User: What surface does this antibody Fv cover on its target, a DivIVA domain-containing protein from Actinomycetota?

Target: MRFRKVGALGRGYDVGQVDAFIARALGGGVSSAEIRSVGFDLRLGGYQVSAVDAALDRLEDDALNGEREGDRRGLGERGFVRDVTAQAQVLRARLARPHGDRFARGSMWERAYDVEQVDLLCDDIAEYFDGGTALSPDDLRGAVFATRRGSRGYSERAVDRFVDRVVAVMGRVS

Starting Fv: VH: EVQLQESGPSLVKPSQTLSLTCSVTGDSIANKYWSWIRKFPGNKLEYMGYIRSDGDAYYHPSLKSRISITRDTSKNQHYLQLSSVTTEDTATYYCANFNGRYWGEGTLVTVSA VL: DIVLTQSPATLSVTPGDSVSLSCRASQSVNKNLHWYQQKSHESPRLLIKYASTSASGIPSRFSGSGSGTDFTLSINSVETEDFGMYFCQQYNSKPYTFGGGTKLEIK

Co-folded model of the target and the binder:
Amino acid sequence: MRFRKVGALGRGYDVGQVDAFIARALGGGVSSAEIRSVGFDLRLGGYQVSAVDAALDRLEDDALNGEREGDRRGLGERGFVRDVTAQAQVLRARLARPHGDRFARGSMWERAYDVEQVDLLCDDIAEYFDGGTALSPDDLRGAVFATRRGSRGYSERAVDRFVDRVVAVMGRVS
Amino acid sequence: EVQLQESGPSLVKPSQTLSLTCSVTGDSIANKYWSWIRKFPGNKLEYMGYIRSDGDAYYHPSLKSRISITRDTSKNQHYLQLSSVTTEDTATYYCANFNGRYWGEGTLVTVSA
Amino acid sequence: DIVLTQSPATLSVTPGDSVSLSCRASQSVNKNLHWYQQKSHESPRLLIKYASTSASGIPSRFSGSGSGTDFTLSINSVETEDFGMYFCQQYNSKPYTFGGGTKLEIK
Repeated sequence: MRFRKVGALGRGYDVGQVDAFIARALGGGVSSAEIRSVGFDLRLGGYQVSAVDAALDRLEDDALNGEREGDRRGLGERGFVRDVTAQAQVLRARLARPHGDRFARGSMWERAYDVEQVDLLCDDIAEYFDGGTALSPDDLRGAVFATRRGSRGYSERAVDRFVDRVVAVMGRVS
Repeated sequence: EVQLQESGPSLVKPSQTLSLTCSVTGDSIANKYWSWIRKFPGNKLEYMGYIRSDGDAYYHPSLKSRISITRDTSKNQHYLQLSSVTTEDTATYYCANFNGRYWGEGTLVTVSA
Repeated sequence: DIVLTQSPATLSVTPGDSVSLSCRASQSVNKNLHWYQQKSHESPRLLIKYASTSASGIPSRFSGSGSGTDFTLSINSVETEDFGMYFCQQYNSKPYTFGGGTKLEIK
């Protein structure tokens, strides 16, 4: 699988690191937790971050479907706390991305979510993780974004999965 | 603490270009969106536009032919230019971050001969 | 353009009263609506975001409700520092627009 590269002066994910990880993931050698936590160095002329992140989200979902059941029963209390903390850190890393670049853009012919509205909700989520706002799972589940044409908006799939993960983390710490 | 401060002339003659600077401290402007809003006499607020993290800008359609919002990330400043002003452009001008949490103090600009 | 109509234009109250301020949109803005307070000689202060979520540091006496076209800002037991202008602002559709404001003043 190959991804779009940024321009020679732009920063993107290290091509070699991404290719190696994707090859291992496609061979069935990674867990959903590894996909969730993986990071790559930024390099001039590397892979477009949004494209790689969208692919990682799909790979994580596929891996999770094979892993469902038993995770909670297989973890001790300290292991559970460590797992929840690691998940929160991955979510925070996405929230730290620049406005307009938090998620993959939609494909040309697909519906996508308004970038500005998603980024505003993401700022509220970031404040929640910093302890500053009374944000609830129902606020997130009820979120509605205006529709945009493809590349003018964020991928609905990427945003929906991120919101679902935030909700899941909120439920695990409650 | 994020702080915004508008600066520029308080008096501009009709037909001239109004130029304002927003100086930001406590956060980098490079990765976020930044807005300009003005308040007319009589308490009417107008959202003039914003600059995106990639340097591209959105403008209110009624202003599009005469507005420019730009930035200089090395100075951590963004700028408003409004050309061909009339007395109807007399207002208090604010810069703000995109989500409206942080606002500058505002600067009154009077357009008068 | 989405027109936001705020009512009443002026509301005269005694400290301790509870009040509701209305904002009506000319078409649905879903929950993409902010409420701002602006006191004399101050910049706007974000009170409520996303129609009902309190901004950081806002007293609990302020609350927002509504979705679609009809929105309400409620102030339980108005305090003397609450007098001033209140604006709604939609960010559902460009251009983003503000309501005409409600002036909350002492009776």

Expert: It covers a helical stretch of the target, where acidic E116, D124 and E127 lie alongside Q117 and L120, plus neighbouring loops around H99 and V144. The structures and binding outcomes here are all computed, not measured. Numbering is sequential along each chain, with antibody residues marked heavy or light. Each variant is compared with the reference, the best design so far.

User: What does heavy Y33R do?

Expert: It is predicted to weaken binding sharply. The CDR-H1 tyrosine rests against target H99 and E116, while the arginine variant cannot be placed reliably. A positive charge near glutamate sounds attractive, but probably cannot replace the ring's broad, flat surface.

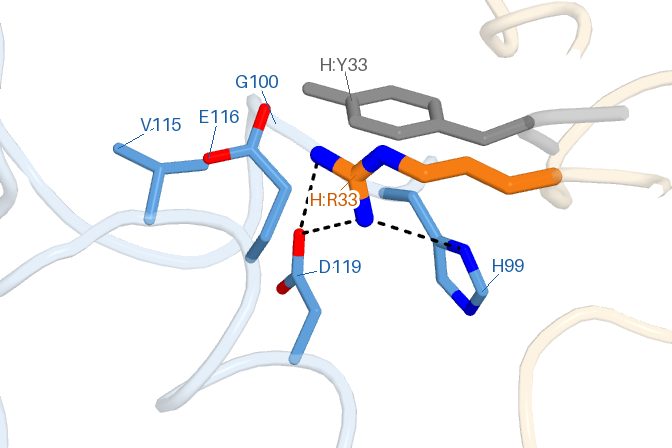
Heavy Y33R near target H99 and E116, with the old side chain gray, the new one orange and target residues blue. In every panel, a dashed line is a polar contact in that particular model; the text counts only contacts that most of the models share.

User: How about heavy N31Y with heavy N99I?

Expert: This variant is a poorer predicted binder. In CDR-H1, tyrosine keeps asparagine's contact with target P98 and its backbone hydrogen bond to H99. In CDR-H3, isoleucine settles against target L120, which asparagine only grazed. Elsewhere, light Y50 gains a hydrogen bond to target D124, but light K49 loses its salt bridge to E127. That loss may matter, though neither mutation can be singled out.

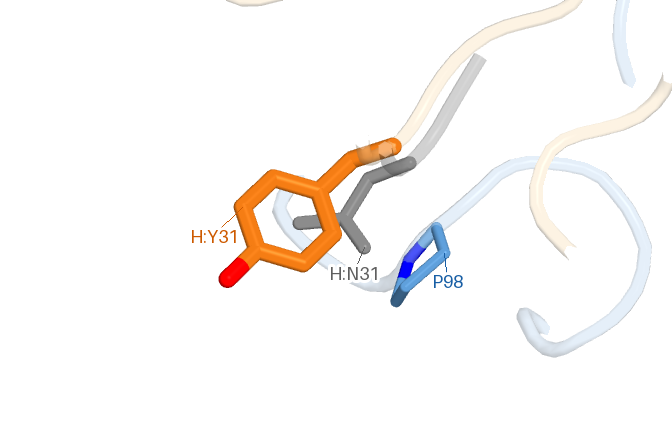
Heavy N31Y beside target P98.

User: And heavy F98N?

Expert: Predicted binding weakens greatly. This CDR-H3 phenylalanine lies against target E116 and L120, and with asparagine the complex has no dependable arrangement. A small polar group is presumably a poor substitute beside leucine's nonpolar surface.

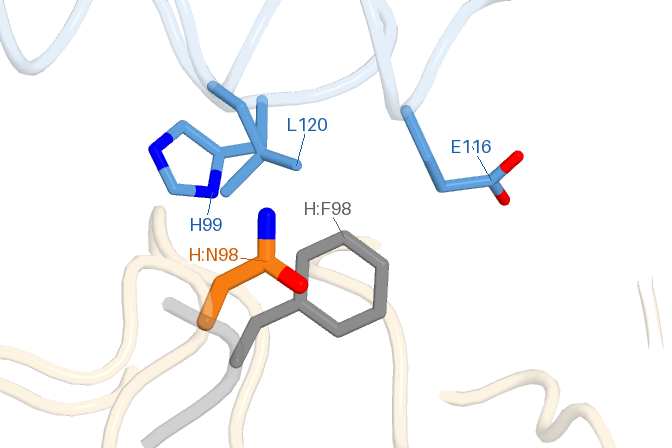
Heavy F98N with target H99, E116 and L120.

User: What comes of heavy N31Q plus light Y96L?

Expert: Predicted binding is essentially unchanged. Glutamine preserves the contacts with target P98 and H99, the latter through backbone atoms. In CDR-L3, tyrosine only brushed target E116, and leucine makes no lasting contact, so little is gained or lost.

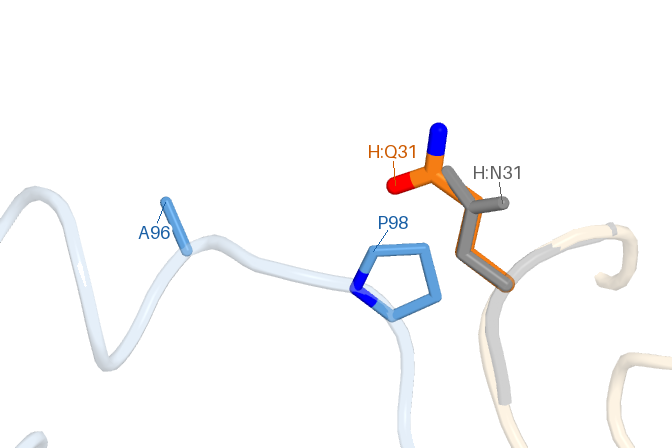
Heavy N31Q near target A96 and P98.

User: What about light T53I?

Expert: It is predicted to strengthen binding. The CDR-L2 threonine hardly reaches target T133 and D139, whereas isoleucine nestles against L135 and D139. The larger, nonpolar side chain probably helps by covering the target's leucine. This variant becomes the reference.

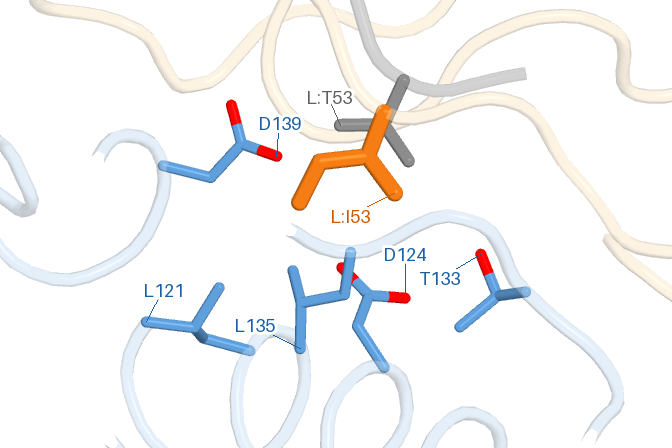
Light T53I near target T133, L135 and D139.

User: How does heavy S53Y fare?

Expert: It makes a poorer predicted binder. The CDR-H2 serine hydrogen-bonds to the backbone of target H99, and tyrosine trades that bond for surface contact with H99 and G100. Heavy R52 also loses its salt bridge to target E116 and ends up near the like-charged target R105. The ring's bulk may disturb the loop's fit.

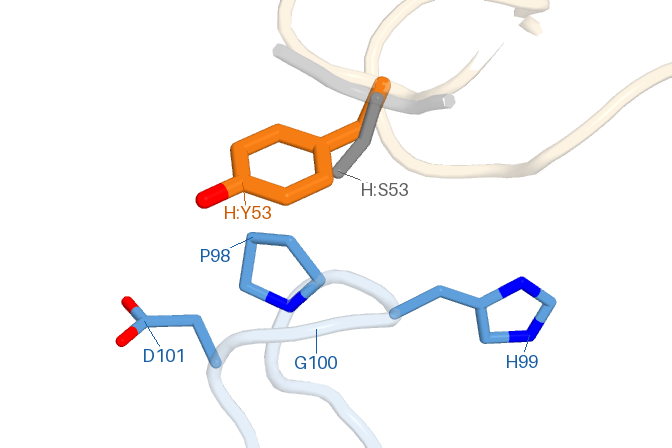
Heavy S53Y beside the target loop from P98 to D101.

User: And light I53L?

Expert: Predicted binding holds about level. Leucine keeps isoleucine's contacts with target L135 and D139 and also touches D124. The site seems to accept either nonpolar shape, and the reference keeps isoleucine.

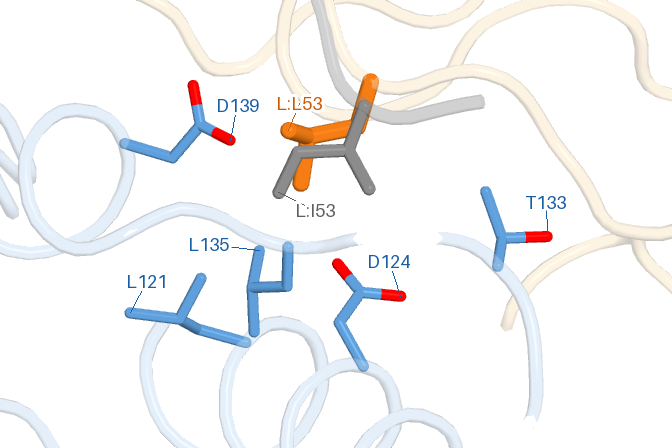
Light I53L near target D124, L135 and D139.

User: What happens with heavy N31R and light Y50A?

Expert: Together they give a better predicted binder. Arginine retains the contacts with target P98 and H99 and adds a hydrogen bond to the backbone of A96, probably thanks to its reach. In CDR-L2, alanine gives up tyrosine's contacts with target L121 and A143 and its hydrogen bond to the V144 backbone. The gain could come from the new bond, from relieved crowding, or both. Both mutations enter the reference.

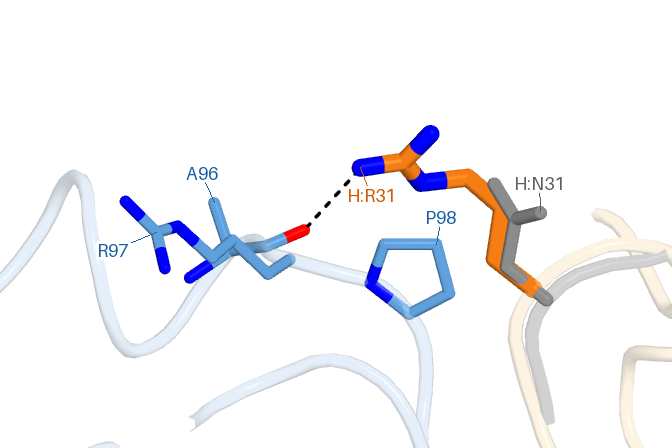
Heavy N31R with target A96, R97 and P98.

User: What is the effect of heavy R101P?

Expert: The mutation is predicted to weaken binding. In this reference, the CDR-H3 arginine only skims target E127. Proline makes no stable contact, although light S56 gains a hydrogen bond to E127. These contacts explain little, but removing a positive charge near an acidic patch or constraining the loop could be responsible.

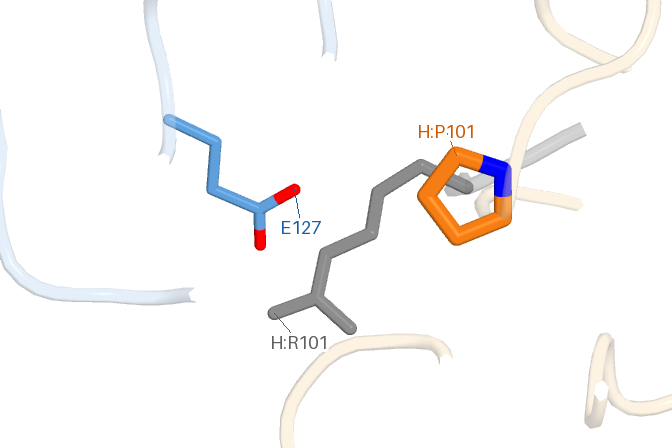
Heavy R101P near target E127.

User: And light Y91R?

Expert: That is a far poorer predicted binder. The CDR-L3 tyrosine sits against target Q117 and L120, and its backbone hydrogen-bonds to Q117. Arginine leaves the binding geometry uncertain, suggesting that a flexible, charged side chain cannot stand in for the ring.

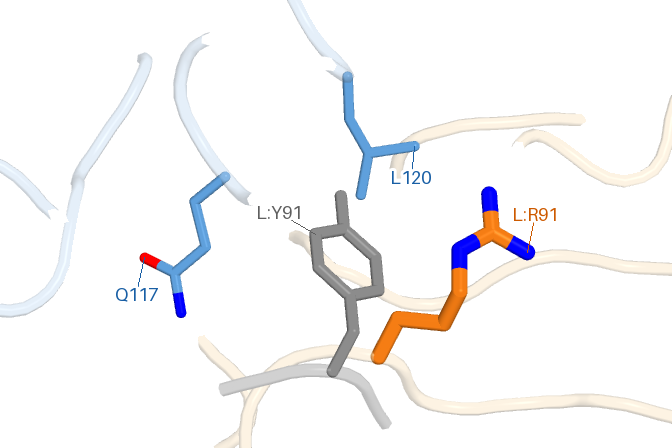
Light Y91R with target Q117 and L120.

User: How about light Y96A?

Expert: Predicted binding weakens. Tyrosine's faint contact with target E116 disappears, and light N92 loses a backbone hydrogen bond to target R148. Since leucine was tolerated here alongside heavy N31Q, some bulk may be needed to support CDR-L3.

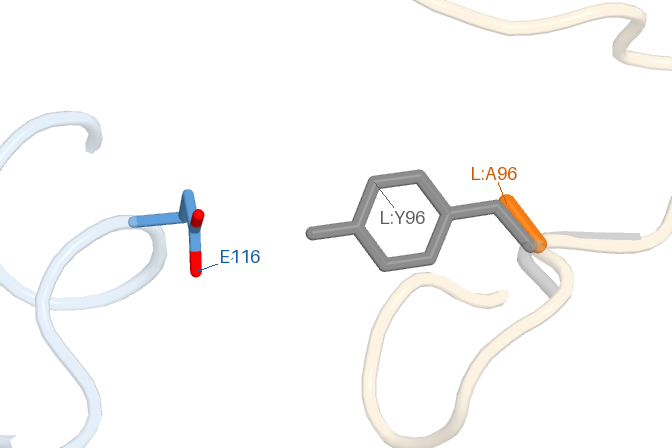
Light Y96A near target E116.

User: What does heavy F98I do?

Expert: It is predicted to weaken binding. Where phenylalanine presses against target E116 and L120, isoleucine only grazes them and H99. Heavy N99 gains a hydrogen bond to target D123, apparently without compensating. Isoleucine does less harm than asparagine did, so nonpolar character seems useful, with the ring's size and shape contributing further.

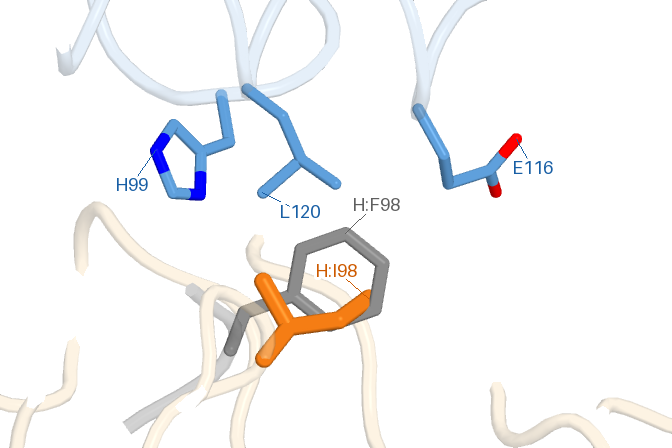
Heavy F98I with target H99, E116 and L120.

User: And heavy Y50Q?

Expert: This variant is a better predicted binder. In CDR-H2, glutamine keeps a hydrogen bond to target E116 while giving up the ring's surface contact with it. Heavy F98 now also meets target H99 and D119, and light Y96 hydrogen-bonds to E116. The slimmer side chain may let its neighbours settle closer. It joins the reference.

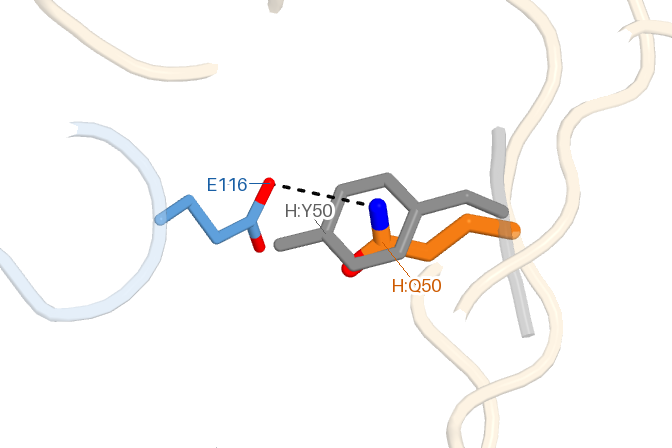
Heavy Y50Q beside target E116.

User: What about light N92E?

Expert: It makes no real difference to predicted binding. Both residues hydrogen-bond to target Q117 and R148 through the CDR-L3 backbone, which probably explains why the side chain matters little. Asparagine stays.

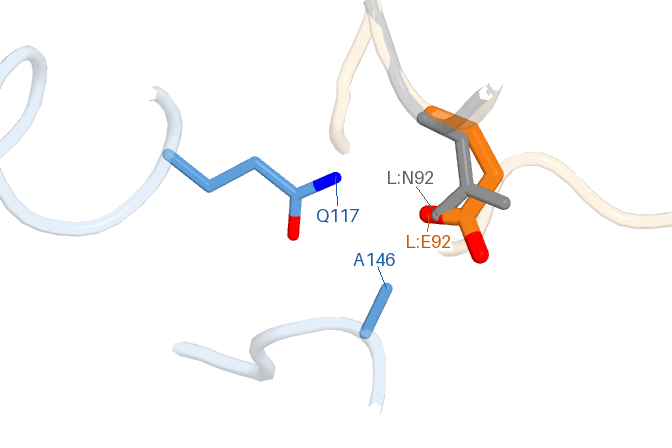
Light N92E near target Q117 and A146.

User: How do light A50Y and light Y91K fare together?

Expert: They are predicted to weaken binding substantially. Unlike alanine, the restored tyrosine engages the target, lying against L120 and L121 and hydrogen-bonding to their backbones and to D124. Lysine still touches target L120 but loses the old ring's contact and backbone bond with Q117. Light N32 also loses target Q117, and heavy F98 loses D119, while heavy S53 gains contact with H99. Given the light Y91R result, lysine is the likelier cause, but this variant does not isolate it.

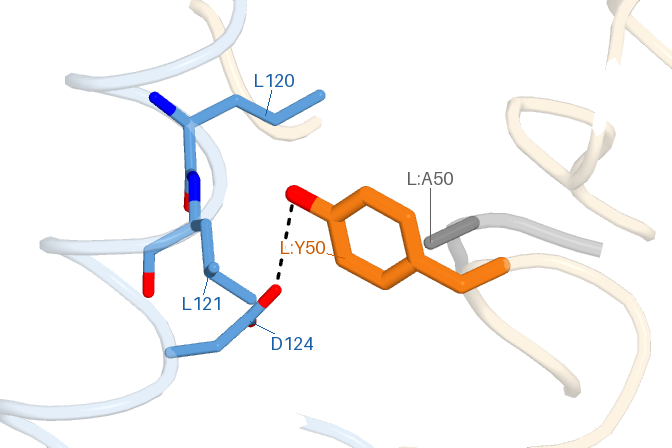
Light A50Y with target L120, L121 and D124.

User: Which design is best overall?

Expert: The reference carrying heavy N31R, heavy Y50Q, light Y50A and light T53I. It is a much better predicted binder than the start, with a confidently modelled interface.

Final Fv: VH: EVQLQESGPSLVKPSQTLSLTCSVTGDSIARKYWSWIRKFPGNKLEYMGQIRSDGDAYYHPSLKSRISITRDTSKNQHYLQLSSVTTEDTATYYCANFNGRYWGEGTLVTVSA VL: DIVLTQSPATLSVTPGDSVSLSCRASQSVNKNLHWYQQKSHESPRLLIKAASISASGIPSRFSGSGSGTDFTLSINSVETEDFGMYFCQQYNSKPYTFGGGTKLEIK

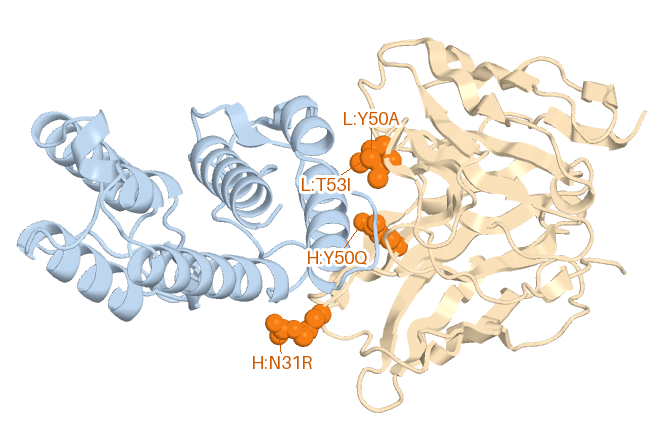
The final complex, with the target pale blue, the binder pale orange and side chains that differ from the start as orange spheres.

User: So what does this target want from a binder?

Expert: The predictions favor an aromatic core, with heavy Y33, heavy F98 and light Y91 covering target H99, E116, Q117 and L120. Around it, they favor polar partners: heavy Q50, light K94 and light Y96 for target E116, light N32 for Q117, and basic light K49 and heavy R101 for the acidic D124 and E127 patch.

At the edges, isoleucine or leucine at light 53 suits target L135, and a small hydrogen-bonding serine at heavy 53 suits the H99 backbone. Arginine at heavy 31 and alanine at light 50 are supported only as a pair.

The predictions argue against replacing the core rings with charged or smaller side chains, even near acidic target residues. They also disfavor a bulky ring at heavy 53, proline at heavy 101 and alanine at light 96.